# Antibody Fv variants against a Rhizobium Rap1a/Tai family immunity protein

The target was a Rap1a/Tai family immunity protein from Rhizobium.

Target sequence: MKWLGLLVLTSLFPATACAFTGAELIQADKSFATGYVFGVVEYQTGVLDNDDPDFMKVRNCVINARMTAGTFYDVSVQYFRTHPKALTEPAFGGIIKAMKDMCQ

Starting Fv (heavy chain H:, light chain L:, each numbered sequentially): VH: EVQLVQSGAEVKKPGESLKISCKGSGYTSKVVYIGWVRQMPGKGLEWMGIILINYSIIRYSPSFQGQVTISADKSITTAYLQWSSLKASDTAMYYCARLLYDDDEDFLHWGQGTLVTVSS VL: DIVMTQTPLSSPVTLGQPASISCRSSQSLVFLLFRQRLYWLQQRPGQPPRLLIYEASNRASGVPDRFSGSGAGTDFTLKISRVEAEDVGVYYCMQGYDDSDTFGGGTKVEIK

Here is the predicted structure of the unmutated complex.
């Protein structure tokens, strides 16, 4: 680390404090990663936003889809493989985008 | 109205290949699950596997893993069930079934069945 | 795999009398938002299966109200309040909880 100017205007901390990236999700142990994906999906379906019809459409699609945790994982992995930008972003954001893409 | 139309009955000999089809229509959703079910003569129903067509995500029942191939053609919303080498024990009725996410339709709809007869 | 145990195997019933079919799963079928991934199917002689009940208790489109489903978790029941001649056939429970869907062994309903 050659310069400490990061202390003032840029992050001093690695971006590892909150969540792993899409790339890390794909590389993680499948059982763990599947549980993580299902947790994100459970959060997405448990949050209500009655004033946003696009949000509610995706939520209802995810709830009513004949999918298991493993299938949600595979859909998410395919999204990351076809959207390289998502690989460097927080994994949960990519999973939410994958569900939107599936239900559009 | 959702419809599943299967290909016609087949009479085959052991060792021959076969590909049967299930064409769906009336969908408004990107989420299309097609499952394949075997019913041997005088027996109950057995899940063989499922495919999510638009993603080509396939899950086989353990009893059928490696025994058949499930595939799809997204452009015509058709799922396929395929054997590379038929056995007499493959003689059965084969159904396709669709799980639907749409709130206005039933969760599970069935095709008419395809009778496959494999005899020497 | 989730094991589905269905009883009885055969249910001969007098016309107009009730029938009751039990289904037990080897694990809970509760999924997102407390939905029961349990389905009941009817297969009349020579016909494909048809959906009767979805998510344990909801009648599918066009199913007469003499059919009802109940139960939650691992124990489920299909009831026919008054059996009619057209109700003859085999009834299956099916789980949709995981990707390896499984069926109960079936219950043959017939008029005695």
């Amino acid at each position: 680390m050659k310069w400490l100017g990061l202390l003032v205007l840029t992050s001093l901390f690695p971006a590892t404090a909150c969540a792993f990236t899409g790339a890390e999700l794909i590389q993680a142990d499948k059982s763990f990663a599947t549980g993580y994906v299902f947790g994100v999906v459970e959060y997405q379906t448990g949050v209500l936003d009655n004033d946003d019809p696009d949000f509610m459409k995706v939520r209802n699609c995810v709830i009513n889809a004949r999918m298991t945790a493993g299938t949600f994982y595979d859909v998410s992995v395919q999204y990351f493989r076809t959207h390289p930008k998502a690989l460097t972003e927080p994994a949960f954001g990519g999973i939410i985008k994958a569900m939107k893409d599936m239900c559009q | 109205e959702v419809q599943l139309v299967q290909s016609g009955a087949e009479v085959k000999k052991p060792g021959e290949s076969l590909k049967i089809s299930c064409k769906g229509s009336g969908y408004t959703s990107k989420v299309v699950y097609i499952g394949w079910v075997r019913q041997m003569p005088g027996k109950g129903l057995e899940w063989m596997g499922i495919i999510l067509i638009n993603y080509s995500i396939i899950r086989y029942s353990p009893s059928f893993q490696g025994q058949v191939t499930i595939s799809a053609d997204k452009s015509i919303t058709t799922a396929y069930l395929q054997w590379s080498s038929l056995k007499a024990s493959d003689t059965a009725m084969y159904y396709c079934a669709r799980l639907l996410y749409d709130d206005d339709e039933d969760f599970l709809h069935w095709g008419q069945g395809t009778l496959v007869t494999v005899s020497s | 795999d989730i094991v589905m145990t269905q009883t009885p195997l055969s249910s001969p019933v007098t016309l107009g009398q009730p029938a009751s079919i039990s289904c037990r799963s080897s694990q809970s079928l509760v999924f997102l938002l407390f939905r029961q991934r349990l389905y009941w199917l009817q297969q009349r002689p020579g016909q494909p299966p048809r959906l009767l009940i979805y998510e344990a208790s909801n009648r599918a489109s066009g199913v007469p109200d003499r059919f009802s489903g109940s139960g939650a978790g691992t124990d489920f029941t299909l009831k026919i309040s008054r059996v009619e001649a057209e109700d003859v056939g085999v009834y299956y429970c099916m789980q949709g909880y995981d990707d390896s869907d499984t069926f109960g062994g079936g219950t043959k309903v017939e008029i005695k």

All structures and binding outcomes were computed predictions, and none came from measurement.

## Variant 1: L:L32Y

L:L32Y replaced a CDR-L1 leucine that lay against target F38, E42 and F72. Computed binding went down, and the starting design remained the running best. The variant could not be placed reliably on the target, perhaps because tyrosine was too bulky for this partly hydrophobic patch.

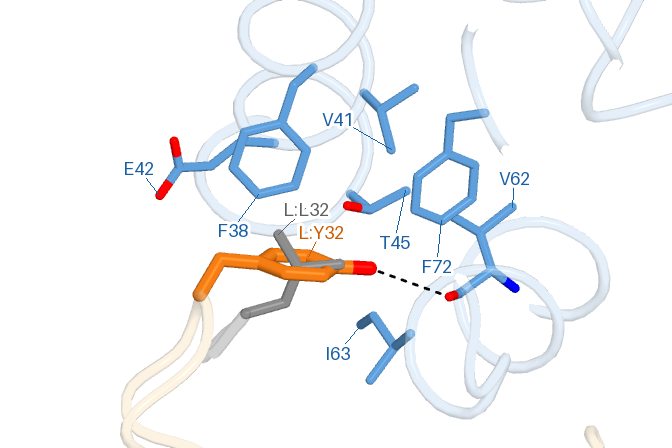
L:L32Y near target F38, E42 and F72, with the old side chain gray, the new one orange and target residues blue. Here and below, any dashes link polar atoms that lie close in one sampled model; the description keeps to bonds found in a majority of the models.

## Variant 2: L:R37A

L:R37A shortened a CDR-L1 arginine that hydrogen-bonded to the backbone of target A65 and M67. The predicted effect was negative, and the mutation was dropped. No dependable binding geometry emerged, plausibly because alanine's side chain cannot donate hydrogen bonds to backbone carbonyls.

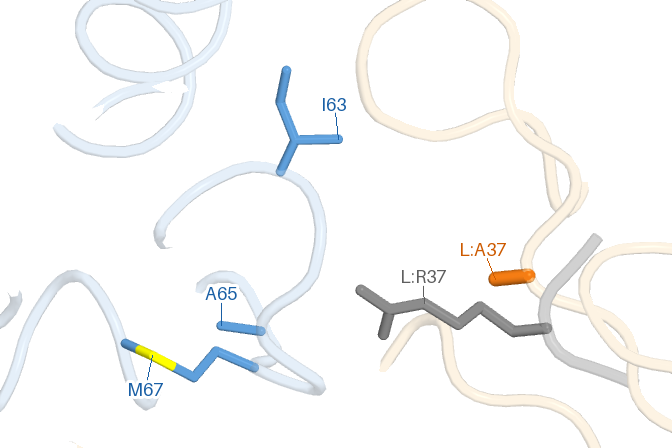
L:R37A beside target I63, A65 and M67.

## Variant 3: H:L100N and H:Y101G

H:L100N and H:Y101G altered CDR-H3, where the leucine had no persistent target contact and the tyrosine rested on target C61 and N64. The pair gave a predicted gain and became the running best.

H:N100 now met target A65 and R66, H:G101 grazed target N64, and H:V31 reached target A65. Salt bridges from H:K30 to target D101 and from L:D101 to target R66 disappeared, as did the hydrogen bond from L:R35 to target N64. Smaller residues may have let the loop fit better, but neither mutation was tested alone.

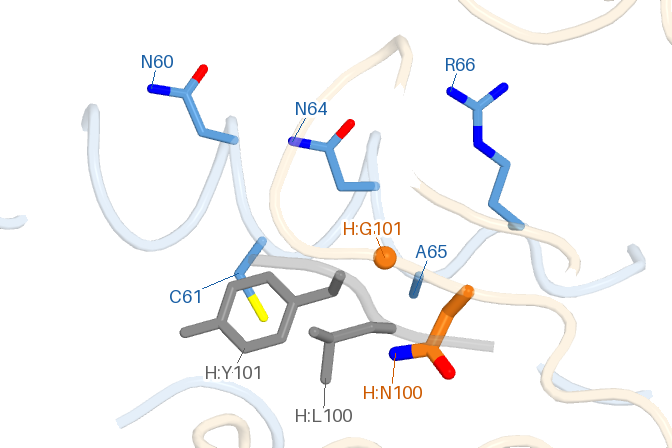
H:L100N and H:Y101G with target C61, N64, A65 and R66.

## Variant 4: L:F34G

L:F34G removed a CDR-L1 ring that made no lasting contact with the target. Computed binding went up, and the mutation was carried forward. Glycine made no lasting contact either, and H:Y33 and H:N100 stopped packing against target R66. The contacts did not explain the gain, though glycine may have eased the loop's conformation.

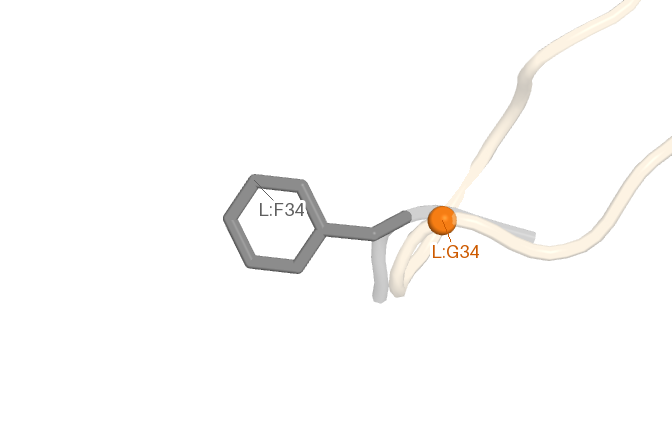
L:F34G, with no target residue close enough to be drawn.

## Variant 5: H:N100S

H:N100S shortened the CDR-H3 asparagine that sat against target A65. Predicted binding was essentially unchanged, so the running best kept asparagine. Serine only brushed target N64 and R66, and H:V31 lost contact with target A65. The position appeared to accept either small polar residue.

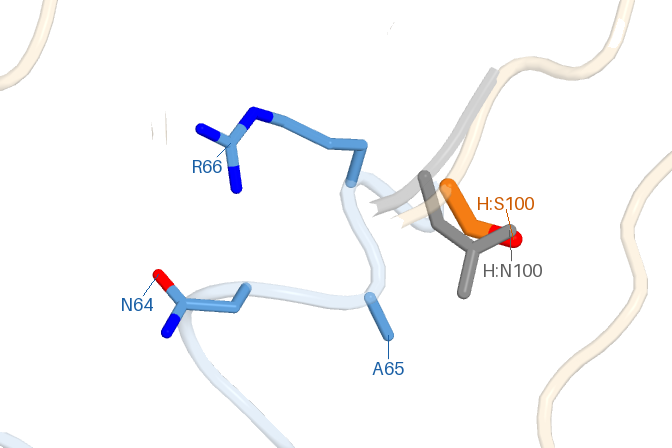
H:N100S near target N64, A65 and R66.

## Variant 6: L:F31M

L:F31M replaced a CDR-L1 phenylalanine nestled against target F38, T68 and F72. The mutation was expected to hurt binding and was not kept. Methionine still touched target F38 and T68 but exchanged F72 for A69. A flexible chain probably matched this aromatic patch less well than a flat, nonpolar ring.

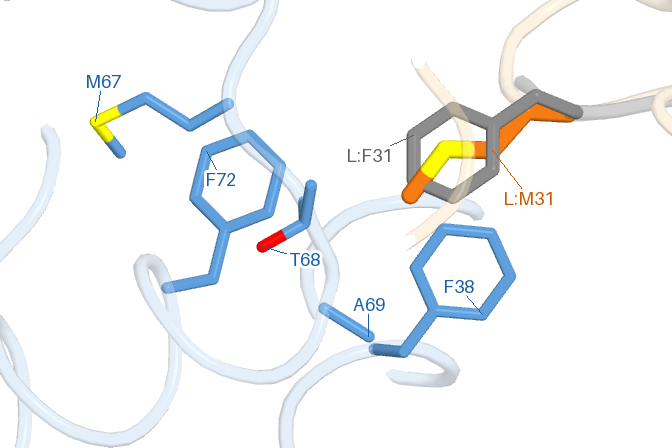
L:F31M among target F38, T68, A69 and F72.

## Variant 7: H:R59T

H:R59T changed a CDR-H2 arginine that formed a salt bridge with target D74 and lay across target G70 and T71, near the like charge of target K30. The result was a predicted loss, and arginine stayed. Threonine made no consistent contact, although H:K30 gained a hydrogen bond to the backbone of target D101. Arginine's reach and salt bridge apparently outweighed any repulsion.

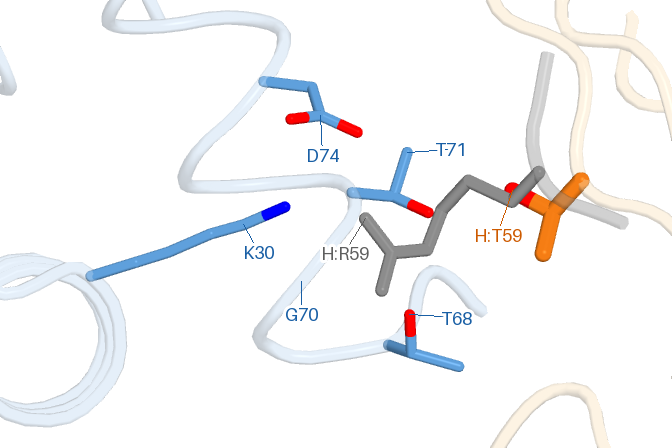
H:R59T with target K30, G70, T71 and D74.

## Variant 8: H:D104R and L:R37Y

H:D104R was combined with L:R37Y. The CDR-H3 aspartate had hydrogen-bonded through its backbone to target R66, while L:R37 leaned on that residue and bonded to the backbone of target M67. Computed binding fell sharply, and both mutations were discarded.

The model found no reliable pose. A new positive charge near target R66 and the loss of the L:R37 hydrogen bond were both plausible causes, which this variant could not separate.

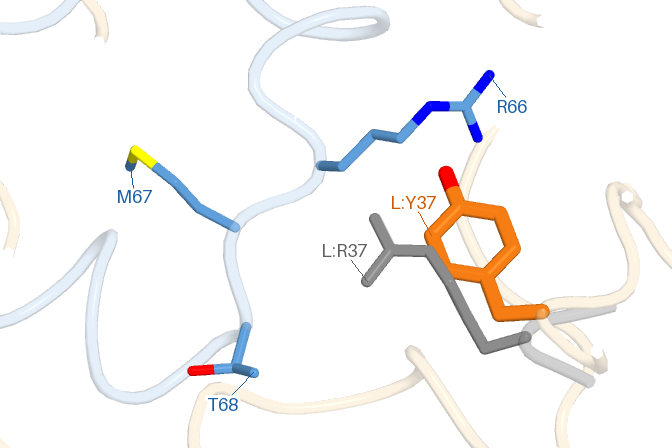
L:R37Y laid onto the earlier design's pose, beside target R66, M67 and T68.

## Variant 9: H:Y33L and H:N100S

H:Y33L was paired with H:N100S. The CDR-H1 tyrosine had touched target M67 and hydrogen-bonded to target T71, and the asparagine had contacted target A65. The pair was predicted to stabilize the complex and became the running best.

H:L33 kept the packing without the hydrogen bond, H:S100 met target A65, and the H:D104 backbone gained a hydrogen bond to target N64. Because H:N100S alone had been neutral, H:Y33L probably drove the gain, perhaps by fitting the nonpolar target M67 with less bulk.

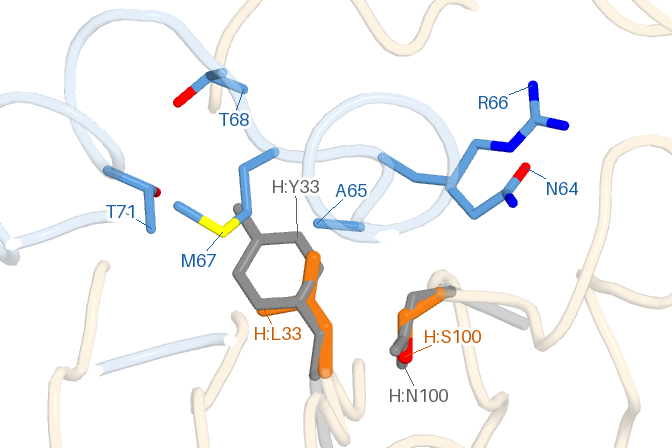
H:Y33L and H:N100S near target N64, A65, M67 and T71.

## Variant 10: H:L99I and H:D102G

H:L99I and H:D102G changed CDR-H3 residues that lightly touched target R66 and N64, respectively. Their predicted effect was negative, and neither was retained.

Isoleucine packed against target R66, and the new glycine's backbone bonded to target N64. However, H:G101 and H:D104 lost their backbone hydrogen bonds to that asparagine, and H:L33 parted from target M67. The loop may have rearranged unfavorably through either mutation.

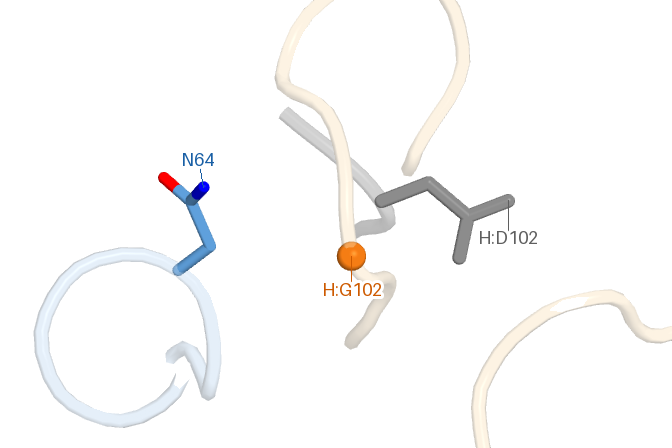
H:D102G next to target N64.

## Variant 11: L:L32Y and L:Y97L

L:L32Y was combined with L:Y97L. The leucine had contacted target F38, V41, E42 and F72, whereas the CDR-L3 tyrosine only skimmed target T68. A large predicted loss followed, leaving the running best unchanged.

L:Y32 retained only target F38 and E42, L:L97 remained marginal, and L:R37 no longer packed against target R66. Variant 1 suggested a poor tyrosine fit, though L:Y97L could have added to the loss.

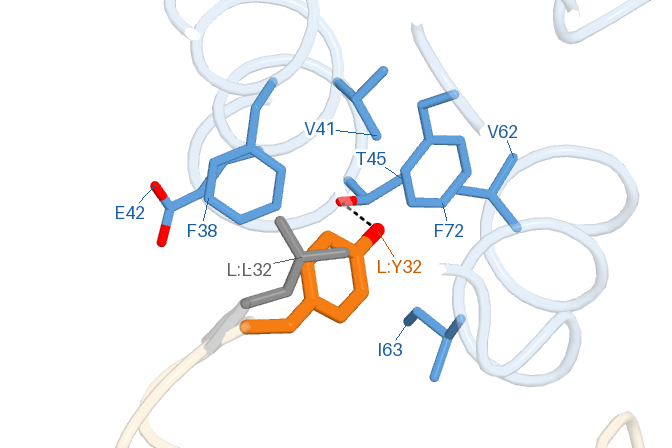
L:L32Y among target F38, V41, E42 and F72.

## Variant 12: L:L32R

L:L32R placed a charge where leucine met target F38, V41, E42 and F72. It was predicted to destabilize the complex severely and was rejected. No trustworthy pose was obtained. Despite the nearby acidic target E42, this site seemed to favor compact hydrophobic packing over a possible salt bridge.

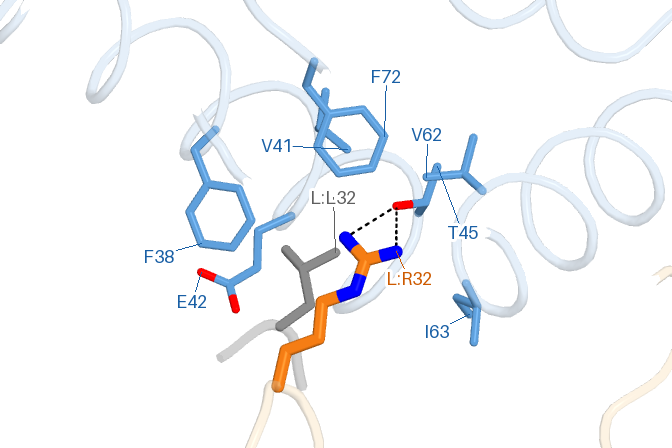
L:L32R with target F38, V41, E42 and F72.

## Variant 13: L:D101H

L:D101H replaced a CDR-L3 aspartate that by then had no regular target contact. The predicted effect was positive, and histidine joined the running best.

L:H101 made only glancing contact with target T68. In CDR-L1, the L:L33 backbone gained a hydrogen bond to target E42, L:R35 settled against target I63 near the like-charged target R59, and L:L32 lost target F72. The benefit may have been indirect, since histidine's own contact explained little.

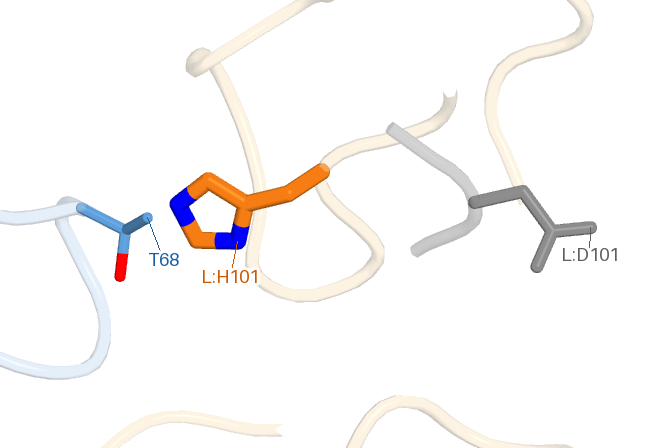
L:D101H near target T68, with the old binder laid onto the new pose.

## Variant 14: L:L32K and L:D99S

L:L32K came with L:D99S. The leucine had rested on target F38, V41 and E42, and the CDR-L3 aspartate had packed against and hydrogen-bonded to target T68. Computed binding dropped steeply, and the pair was set aside. The complex could not be modelled with confidence. Lysine probably suited the hydrophobic patch poorly, as arginine had, but losing the aspartate may also have mattered.

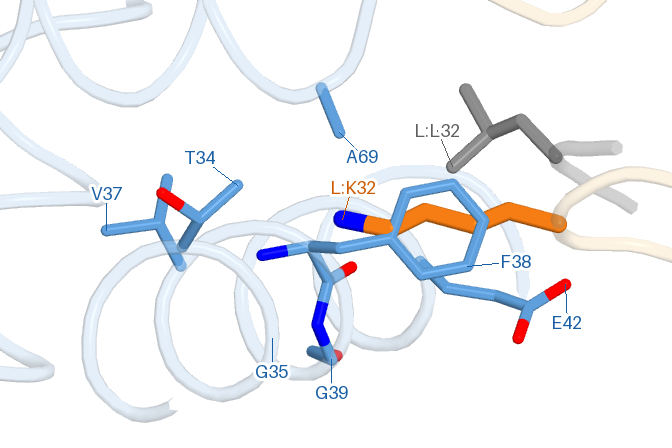
L:L32K laid onto the earlier design's pose, near target V37, F38 and E42.

## Variant 15: L:R35I and L:Y97T

L:R35I and L:Y97T replaced an arginine lying on target I63, close to target R59, and a tyrosine that grazed target T68. Computed binding stayed about level, and neither mutation was adopted.

L:I35 and L:T97 only brushed target I63 and T68, respectively, while H:R59 gained a hydrogen bond to the backbone of target G70. Relief of charge repulsion may have offset the reduced packing.

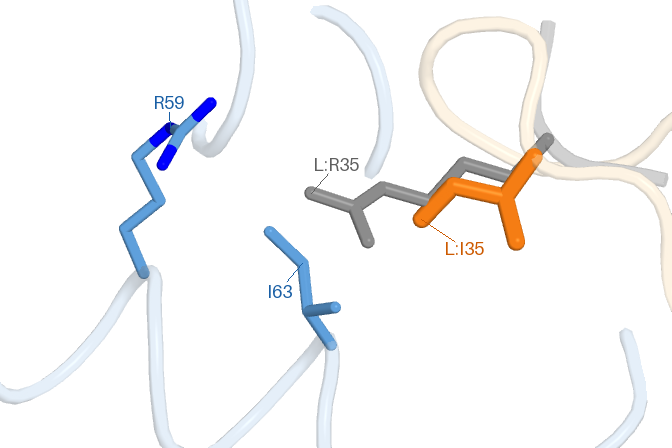
L:R35I beside target R59 and I63.

## Variant 16: H:S100N and L:F31Y

H:S100N and L:F31Y changed the serine on target A65 and the phenylalanine on target F38, T68 and F72. Together they were expected to hurt binding, and the running best stood.

H:N100 kept its position's contact. L:Y31 bonded to the backbone of target M67 but packed only against target F38. Backbone hydrogen bonds from H:G101 to target N64 and from L:L33 to target E42 vanished, while H:R59 and L:R37 gained bonds to the target backbone. Given the earlier tolerance at position H:100, a ring displaced by its new hydroxyl was the likelier cause, though this was not tested alone.

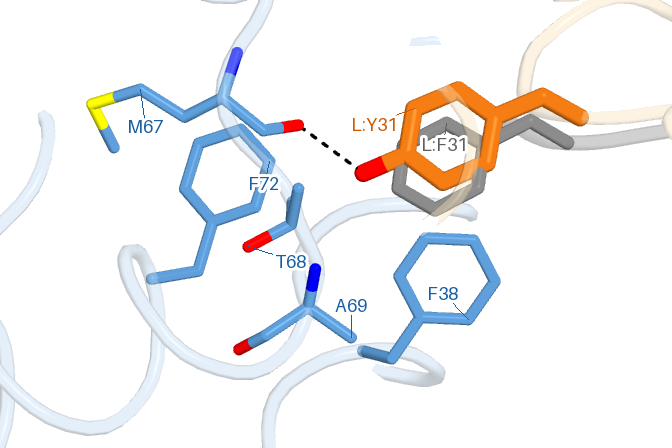
L:F31Y with target F38, M67, T68 and F72.

## Variant 17: H:R59L

H:R59L replaced the arginine that covered target G70 and T71 and paired with target D74. The predicted loss was large, and the mutation was dropped. Leucine touched only target T71, and L:L33 lost its hydrogen bond to target E42, although L:L32 regained target F72. As with threonine, a shorter neutral residue apparently could not make up for the salt bridge.

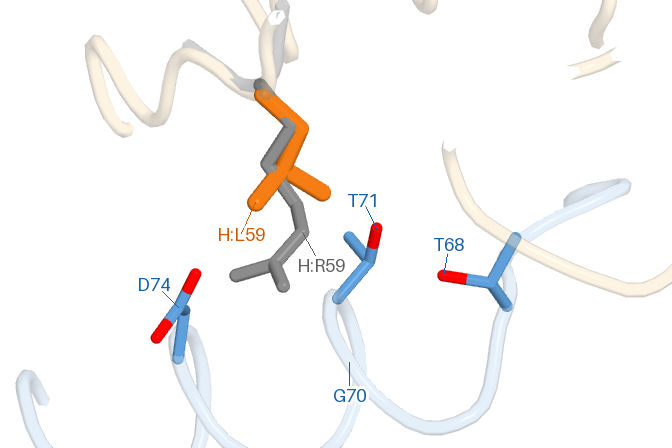
H:R59L near target G70, T71 and D74.

## Variant 18: H:V31M and L:D98T

H:V31M and L:D98T altered a CDR-H1 valine against target A65 and M102 and a CDR-L3 aspartate at the edge of target T68. The predicted effect was strongly negative, and neither was kept.

Both new residues preserved those contacts, but H:L33 lost target M67, H:S100 lost target A65, and H:G101 lost its bond to target N64. New contacts from H:R59, L:L32 and L:D99 did not compensate. The longer methionine may have pushed neighboring loops away, but a contribution from L:D98T could not be excluded.

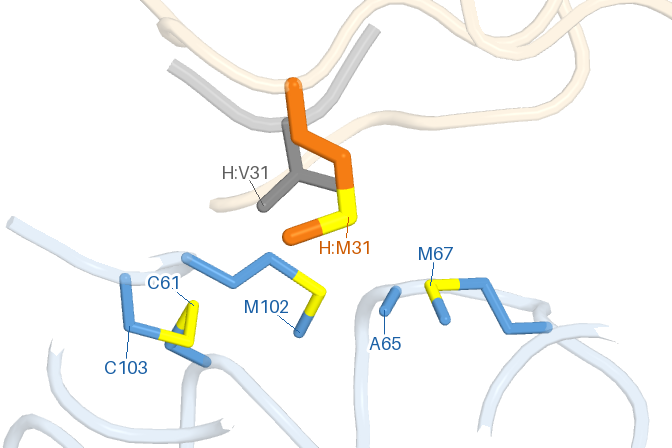
H:V31M among target A65, M67 and M102.

## The final design and what the predictions favored

Variant 13 was the best overall, with a large predicted gain over the start. It carried H:Y33L, H:L100S, H:Y101G, L:F34G and L:D101H, and its interface was modelled with confidence.

Final sequence: VH: EVQLVQSGAEVKKPGESLKISCKGSGYTSKVVLIGWVRQMPGKGLEWMGIILINYSIIRYSPSFQGQVTISADKSITTAYLQWSSLKASDTAMYYCARLSGDDDEDFLHWGQGTLVTVSS VL: DIVMTQTPLSSPVTLGQPASISCRSSQSLVFLLGRQRLYWLQQRPGQPPRLLIYEASNRASGVPDRFSGSGAGTDFTLKISRVEAEDVGVYYCMQGYDDSHTFGGGTKVEIK

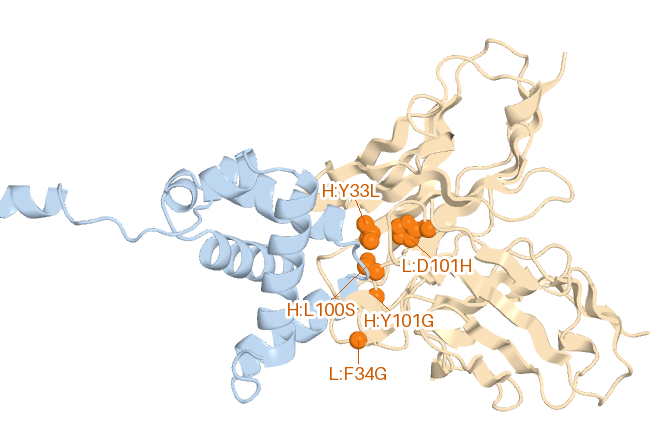
The final complex, with the target pale blue, the binder pale orange and side chains that differ from the start as orange spheres.

The predictions favored nonpolar residues on the helical patch around target F38, V41 and F72, specifically phenylalanine at L:31 and leucine at L:32. They also favored arginine at H:59, to pair with target D74, and at L:37, to bond to the backbone of target M67. Along target N64 to M67, they preferred modest side chains: H:V31, H:L33, serine or asparagine at H:100, and H:G101, whose backbone bonded to that of target N64.

H:Y55 and H:I57 together covered target D74, V75, Q78 and M102, while H:F107 and the acidic L:E55 engaged target R66, but these positions were never varied. L:D99 hydrogen-bonded to target T68. L:G34 and L:H101 were favored despite little or no direct contact.

The predictions argued against tyrosine or a positive charge at L:32, methionine and probably tyrosine at L:31, and neutral replacements for H:R59 or L:R37. More tentatively, since the evidence came from paired mutations, they also disfavored added heavy-chain bulk or positive charge facing target N64 to M67.